The surface this binder covers lies around the paired cysteines of a thioredoxin from Cytophagales. It offers a tryptophan, a glycine and a proline at the start of a helix, the small and polar side chains that follow along that helix, and two lysines off to one side. The starting design is a 67-residue minibinder that meets this patch mainly with its beta strands.

The target: MKPALKYSFIALAAAVGSAAIYLSLRDTPSTDSEVAMESVADSPASANDPNSVYLTLSDLKGNMVAMDTSKLTFINVWATWCGPCNAEMPSIQSLYERYRDNPKMAFYIVSDEAPATVQNFLQKKNYELPFYLLNGDYPGPLSGNAIPRTYMVRNGQVLAEQVGAVNWNDPQIFKFIDEQLAM

The starting binder: MEEVRVEIFDENLALLAVFPYPKEKIPDLVEALKEVSDGLSVFLLSDDGDSTYFPVKDPDYPEDFGL

Predicted starting complex, target first:
Amino acid sequence: MKPALKYSFIALAAAVGSAAIYLSLRDTPSTDSEVAMESVADSPASANDPNSVYLTLSDLKGNMVAMDTSKLTFINVWATWCGPCNAEMPSIQSLYERYRDNPKMAFYIVSDEAPATVQNFLQKKNYELPFYLLNGDYPGPLSGNAIPRTYMVRNGQVLAEQVGAVNWNDPQIFKFIDEQLAM
Amino acid sequence: MEEVRVEIFDENLALLAVFPYPKEKIPDLVEALKEVSDGLSVFLLSDDGDSTYFPVKDPDYPEDFGL
Repeated sequence: MKPALKYSFIALAAAVGSAAIYLSLRDTPSTDSEVAMESVADSPASANDPNSVYLTLSDLKGNMVAMDTSKLTFINVWATWCGPCNAEMPSIQSLYERYRDNPKMAFYIVSDEAPATVQNFLQKKNYELPFYLLNGDYPGPLSGNAIPRTYMVRNGQVLAEQVGAVNWNDPQIFKFIDEQLAM
Repeated sequence: MEEVRVEIFDENLALLAVFPYPKEKIPDLVEALKEVSDGLSVFLLSDDGDSTYFPVKDPDYPEDFGL
């Protein structure tokens, strides 16, 4: 077992190294240049947008939650079984700790799973994130099949969208958020 | 012999590999991954739906991987 396992790890190591180099080059140029801020700047006035964003949410105890749509809102769509969702969650926790006391910002960490499923997941974790459950469907601007997916929203409009896992504990993300909060 | 789903991520959270692996041998896998790169992380998902995620260097990771 040991010799065969050792050779298996060596082959995996070679594949990992090549993929890591390729993916590092991809991640650097695309995120900031595709930030939806430019798209939002070109949009018609938000008052005329028929696809305004509002989620019907409950907390893990089943209490309905009202969204304050005037806040800059971080919406993360995830599931307990989603590896990439789990991979980014520590950085979401760090981002939340940075902004949790800012009254202009809100976080919604949203799953469509049953309450017991999310509660069971959390029993072995030490996250202090605002977890919510979706009641009903995602609105059109937030519809999608991929998770994780994350939106920054204000006044019913999507300001930025990220599909796939990222490290949210990132100075360029802080800069974007700080600029939005200053507006 | 119980298997778990293993997902391996690089330091940029890109998914590098997905495969089943014997639960009892996960400690050996993690030791080998540490020798490959300090920046790797792992997601484990059991058939029962229990899961855990950790960087391979995390000194606070539970000995049983939380499964």

All the structures and effects described here come from a prediction model, so real binding may differ.

At the outset, the binder's Phe9 rests on the target's Gly83, Pro84 and Ala87, and its Phe43 covers Trp81, Cys82, Gly83 and Asn86. Binder Tyr53 lies against Asn86, Ala87 and Pro90, while loop residue Leu13 reaches Ala87, Glu88, Ala165 and Val166. On the polar side, binder Asp50 forms a salt bridge with target Lys124, and Ser51 makes a backbone hydrogen bond to Lys125. Each step edits the binder and is compared with the running best.

Per the model, Leu15 to Glu together with Val18 to Leu probably enhances recognition of the target. Neither position, one in a loop and one on the second strand, has a steady contact before or after. The binder shifts, however, and its Arg5 gains a hydrogen bond to the backbone of target Trp81. The benefit may come from this reseating, though it cannot be assigned to either edit. Both are carried forward.

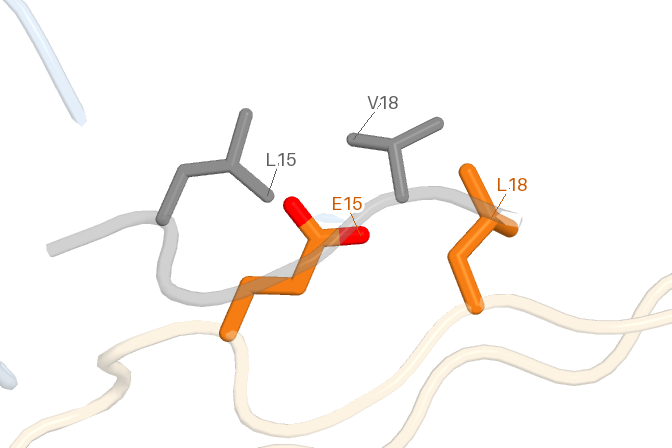
Leu15 to Glu and Val18 to Leu, with old side chains in gray and new ones in orange; target residues, blue in these close-ups, are too distant to appear here. Each close-up shows one of several predicted models, with close polar atoms joined by dashes; the text counts only contacts that most of the models share.

Next the binder is changed by Glu7 to Asp and Pro20 to Ser, and what follows is a predicted enhancement of binding. Position 7, on the first strand, only grazes the target's Gly83 and Pro84 with either acid, and position 20, on the second, stays clear of the target. The pose moves again, but the contacts do not explain the gain. This becomes the running best.

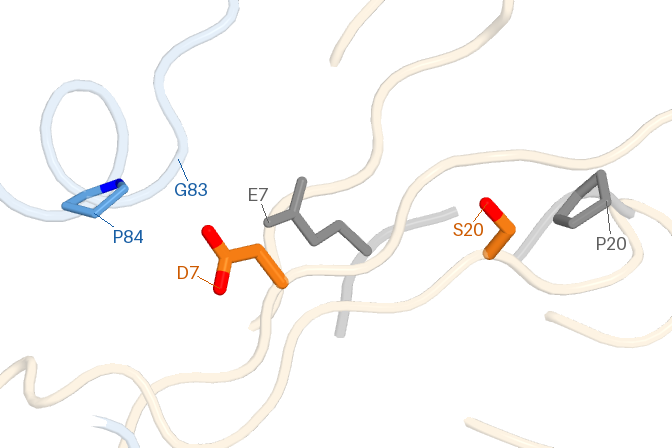
Glu7 to Asp and Pro20 to Ser, shown with target Gly83 and Pro84.

Grafting Ser37 to Asp, Pro59 to Glu and Asp60 to Ser onto the running best improves its modelled grip. Position 37 is in a loop and the other two are in the second helix, all without a steady contact at this stage. As the pose adjusts, binder Phe19 settles against target Ile21, a nonpolar pairing outside the original patch that may account for the improvement. All three edits stay.

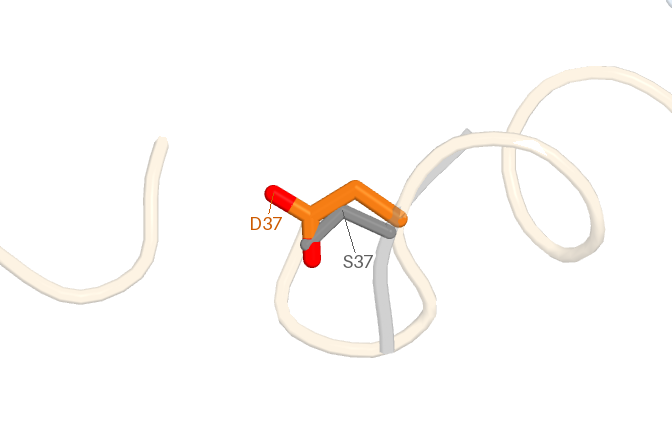
Ser37 to Asp, with the old binder laid onto the new pose and no target residue near enough to draw.

The computed effect of Phe9 to Met, Asn12 to Tyr, Leu33 to Tyr and Phe43 to Asp is strongly negative. The model no longer places the binder with confidence, so only the old contacts can guide us. Asn12, in a loop, and Leu33, in the first helix, had no lasting ones, but both phenylalanines lay over target Gly83. Glycine has no side chain and leaves backbone exposed for a flat ring to cover. Flexible methionine and small, charged aspartate are plausibly poor substitutes, although the four edits cannot be separated. None is kept.

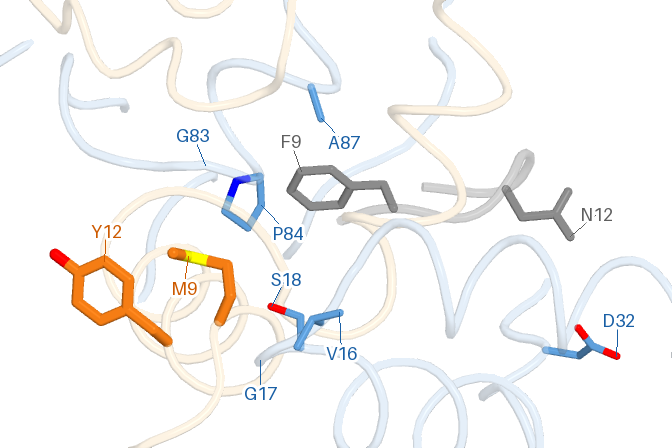
Phe9 to Met and Asn12 to Tyr, laid onto the earlier pose, with target residues including Gly83, Pro84 and Ala87.

Asp50 to Glu, Ser51 to Ala and Tyr53 to His, all on the fourth strand, probably impair recognition severely, according to the model. No reliable pose emerges. Glutamate keeps the charge that paired with target Lys124 but changes its reach, and alanine could in principle keep a backbone hydrogen bond to Lys125. Histidine is smaller and more polar than the tyrosine that covered Asn86, Ala87 and Pro90, which makes it a reasonable but unproven suspect. The running best stands.

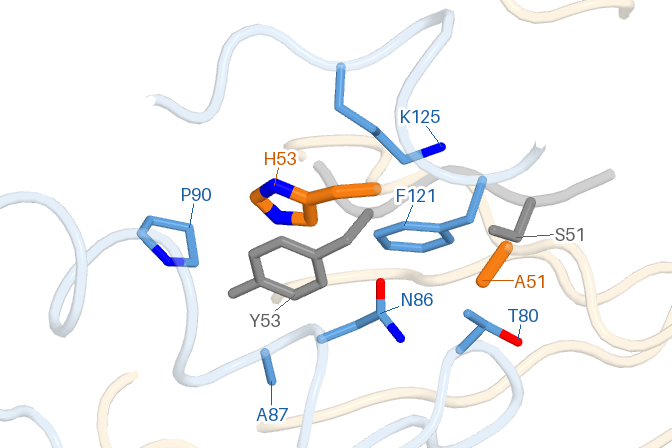
Ser51 to Ala and Tyr53 to His, laid onto the earlier pose, near target Asn86, Ala87, Pro90 and Lys125.

The following step brings Leu16 to Phe, Asp28 to Ser, Leu33 to Met and Phe43 to Tyr, and predicted binding falls sharply. Only Phe43, on the third strand, had a steady hold on the target. Tyrosine adds just a hydroxyl, but that group needs room and a hydrogen-bonding partner, which the site by target Trp81 and Cys82 may not offer. The other edits, on the second strand and first helix, could also disturb the fold. With no trustworthy pose the cause stays open, and the set is dropped.

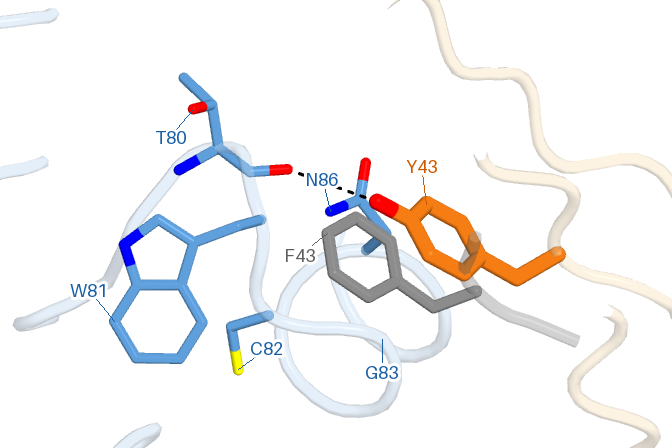
Phe43 to Tyr beside target Thr80, Trp81, Cys82, Gly83 and Asn86.

Adding Glu35 to Lys, Phe43 to Leu and Tyr53 to Ser to the running best greatly loosens its predicted grip. Glu35, in the first helix, was not engaging the target, whereas the other edits remove two rings that both touched target Asn86. Leucine is greasy but not flat, and serine is far too short to cover what tyrosine did. That lost packing may be why the model cannot settle on a pose. The edits are discarded.

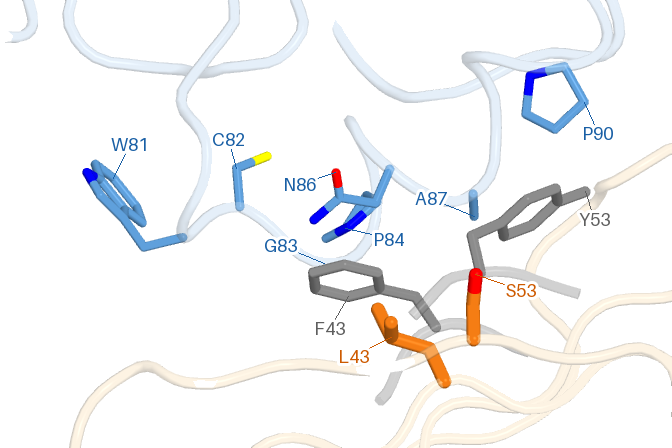
Phe43 to Leu and Tyr53 to Ser, with target residues including Trp81, Gly83, Asn86 and Pro90.

The effect of Glu15 to Ile and Leu45 to Ala on modelled binding is negative. Isoleucine packs against target Pro84, which the glutamate had come to brush, and binder Tyr21 picks up target Gly17. But Leu45, on the third strand, was leaning on target Trp81, and alanine falls short of it. Binder Phe43 loses its contact with that tryptophan too. Uncovering such a large nonpolar side chain seems to cost more than the new contacts repay, and the running best is unchanged.

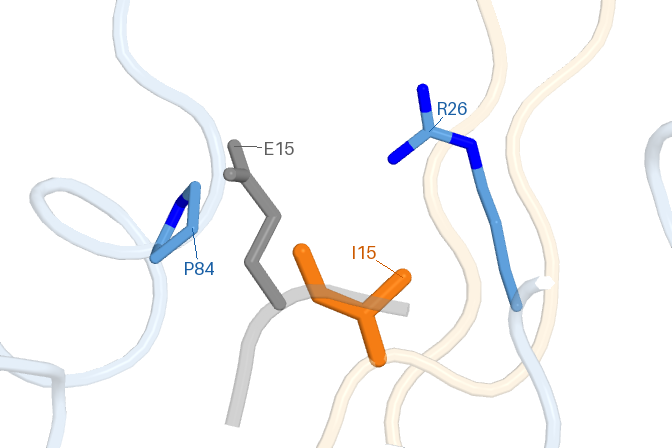
Glu15 to Ile, shown with target Arg26 and Pro84.

By the model's reckoning, Leu16 to Gly with Phe43 to Leu probably does severe harm to recognition. The binder has no dependable placement, this time with Tyr53 intact. Losing the ring over target Trp81 through Gly83 is again a candidate cause. Yet glycine is a poor strand former, so it could weaken the sheet even though Leu16 had no steady target contact. Neither edit is retained.

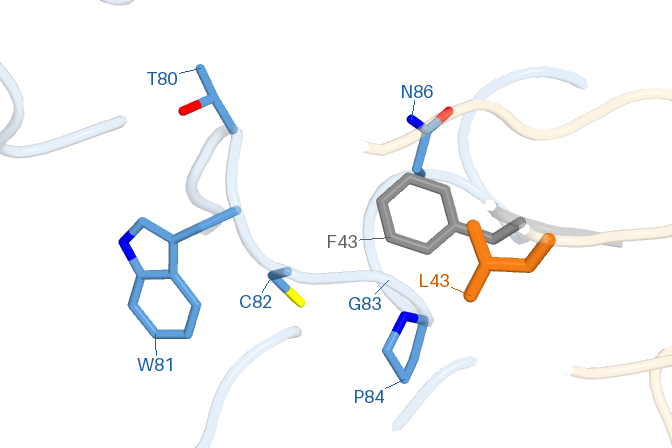
Phe43 to Leu, with target residues including Trp81, Cys82, Gly83 and Asn86.

The binder then receives Asn12 to Gln, Ala17 to Leu and Leu33 to Tyr, and a large impairment is predicted. None of the three original residues held the target, so the contacts do not explain why the pose becomes uncertain. Larger side chains on the second strand and first helix might crowd the binder's own core or its approach to the target. The variant is set aside.

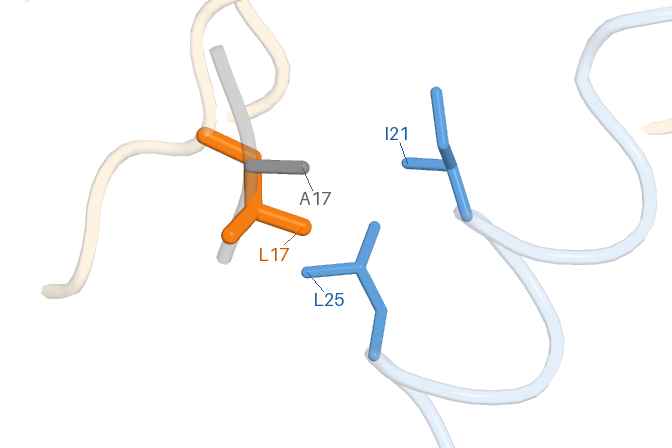
Ala17 to Leu, laid onto the earlier pose, near target Ile21 and Leu25.

Putting Glu15 to Gln, Leu45 to Ile and Asp64 to Glu into the running best loosens its computed grip. Position 15 still skims target Pro84, and isoleucine still packs on Trp81. In the second helix, position 64 gives up its faint touch on target Lys124, and the pose shifts. Isoleucine branches closer to the backbone than leucine and may fit the tryptophan less well, but these small differences single out no cause. The edits are not adopted.

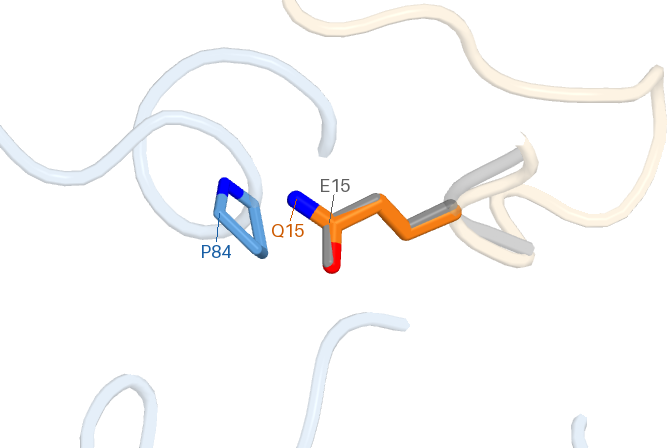
Glu15 to Gln next to target Pro84.

The predicted effect of Leu13 to Asn, Ala17 to Met and Asp50 to Gln is heavily negative, with no credible pose. Leu13 was nestled against target Ala87, Glu88 and Val166, a partly nonpolar spot that should suit an amide less well. Glutamine at 50 lacks the charge for the salt bridge to target Lys124. Position 17, with no steady contact, is also enlarged again. Any of these could contribute, and all are left behind.

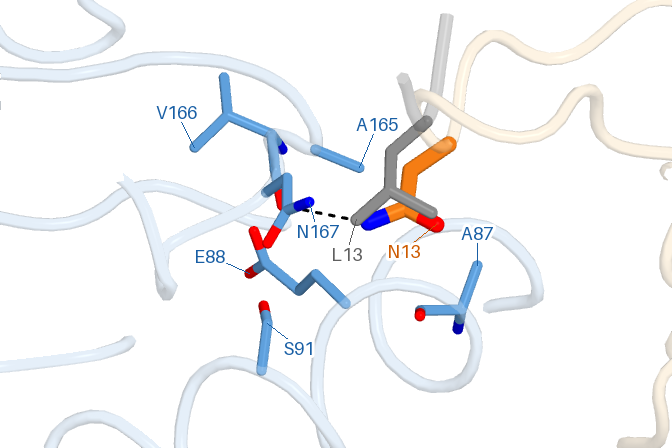
Leu13 to Asn, with target residues including Ala87, Glu88, Ala165 and Val166.

Per the model, Leu16 to Thr and Phe43 to Tyr probably weaken recognition a great deal. Threonine usually sits comfortably in a strand, so suspicion falls on the hydroxyl added near target Trp81 and Cys82. Still, no firm pose is available, and both tyrosine variants also replace Leu16, so that leucine may matter in its own right. The running best stays as it is.

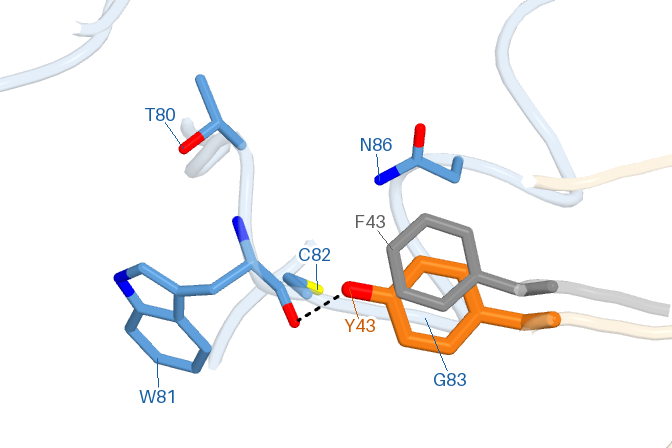
Phe43 to Tyr, shown with target Thr80 through Gly83 and Asn86.

The binder is changed by Glu35 to Lys, Thr52 to Val, Pro62 to Lys and Asp64 to Glu, and predicted binding is enhanced. Where Asp64 only grazed target Lys124, the longer glutamate forms a salt bridge with Lys125. The other three positions, in the helices and fourth strand, have no steady contact either way. The new charge pair is the natural explanation, but Glu64 made no such bridge when it came with Gln15 and Ile45, so it appears to depend on context. All four edits join the running best.

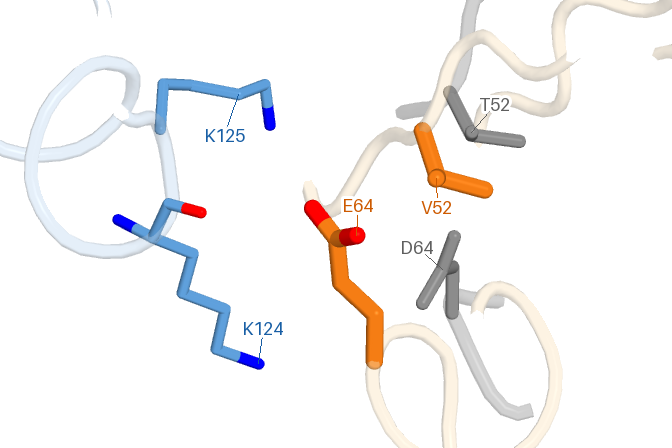
Asp64 to Glu and Thr52 to Val, with target Lys124 and Lys125.

Grafting on Leu13 to Met, Asp37 to Ser and Glu64 to Gln loosens the modelled grip. Methionine keeps the leucine's contacts and adds target Ala165 and Asn167. However, serine loses a hydrogen bond that Asp37 had by now formed with target Tyr7, and neutral glutamine gives up the bridge to Lys125, merely brushing Lys124. In the shifted pose, binder Leu16 trades target Tyr7 for Tyr22, and binder Asp10 pairs with target Arg26. The gains apparently fail to offset the contacts lost with the two acids, and the edits are rejected.

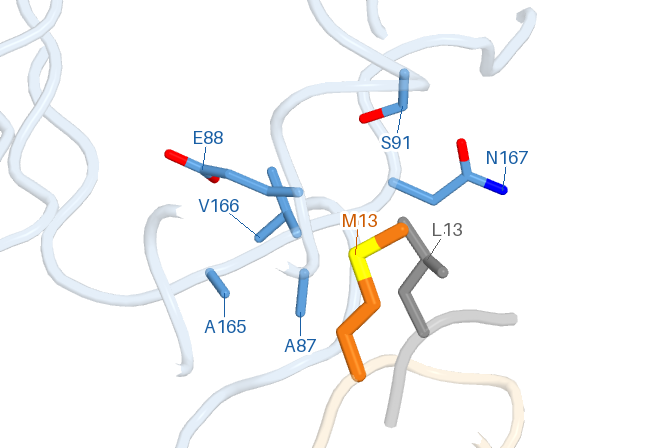
Leu13 to Met, with target residues including Ala87, Glu88, Ala165, Val166 and Asn167.

The best design overall is therefore the one completed by Lys35, Val52, Lys62 and Glu64, which also carries Asp7, Glu15, Leu18, Ser20, Asp37, Glu59 and Ser60. Its interface is modelled with confidence, and it is predicted to bind far better than the start.

Its sequence: MEEVRVDIFDENLAELALFSYPKEKIPDLVEALKKVDDGLSVFLLSDDGDSVYFPVKDESYKEEFGL

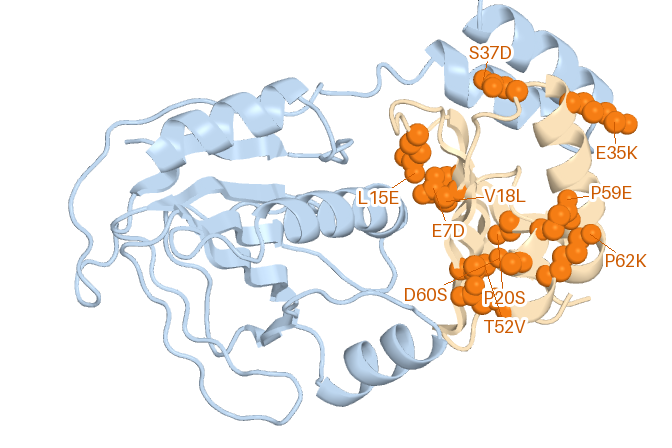
The whole final complex, with the target pale blue, the binder pale orange and side chains that differ from the start as orange spheres.

For this target, the predictions favor keeping the original core of the interface and refining its surroundings. That means flat aromatic rings at binder positions 9, 43 and 53, over the target's stretch from Trp81 to Pro90, with leucine at 45 against Trp81 and at 13 against Ala87 and Val166. At the rim they favor acids, Asp50 for target Lys124 and Glu64 for Lys125, alongside the backbone hydrogen bond from Ser51. A further patch sets binder Leu16, Leu40 and Asp37 against target Tyr7, and Phe19 against Ile21.

The predictions disfavor replacing Phe43, even with tyrosine, shrinking Tyr53 or Leu45, neutralizing those acids, enlarging Ala17, and changing Leu16 or Leu33. Since the edits always came in groups, these warnings are inferences about individual positions. Extra contacts alone are not enough: the variants that add nonpolar packing while giving up the hold on Trp81 or the bridge to Lys125 are both predicted to bind less well.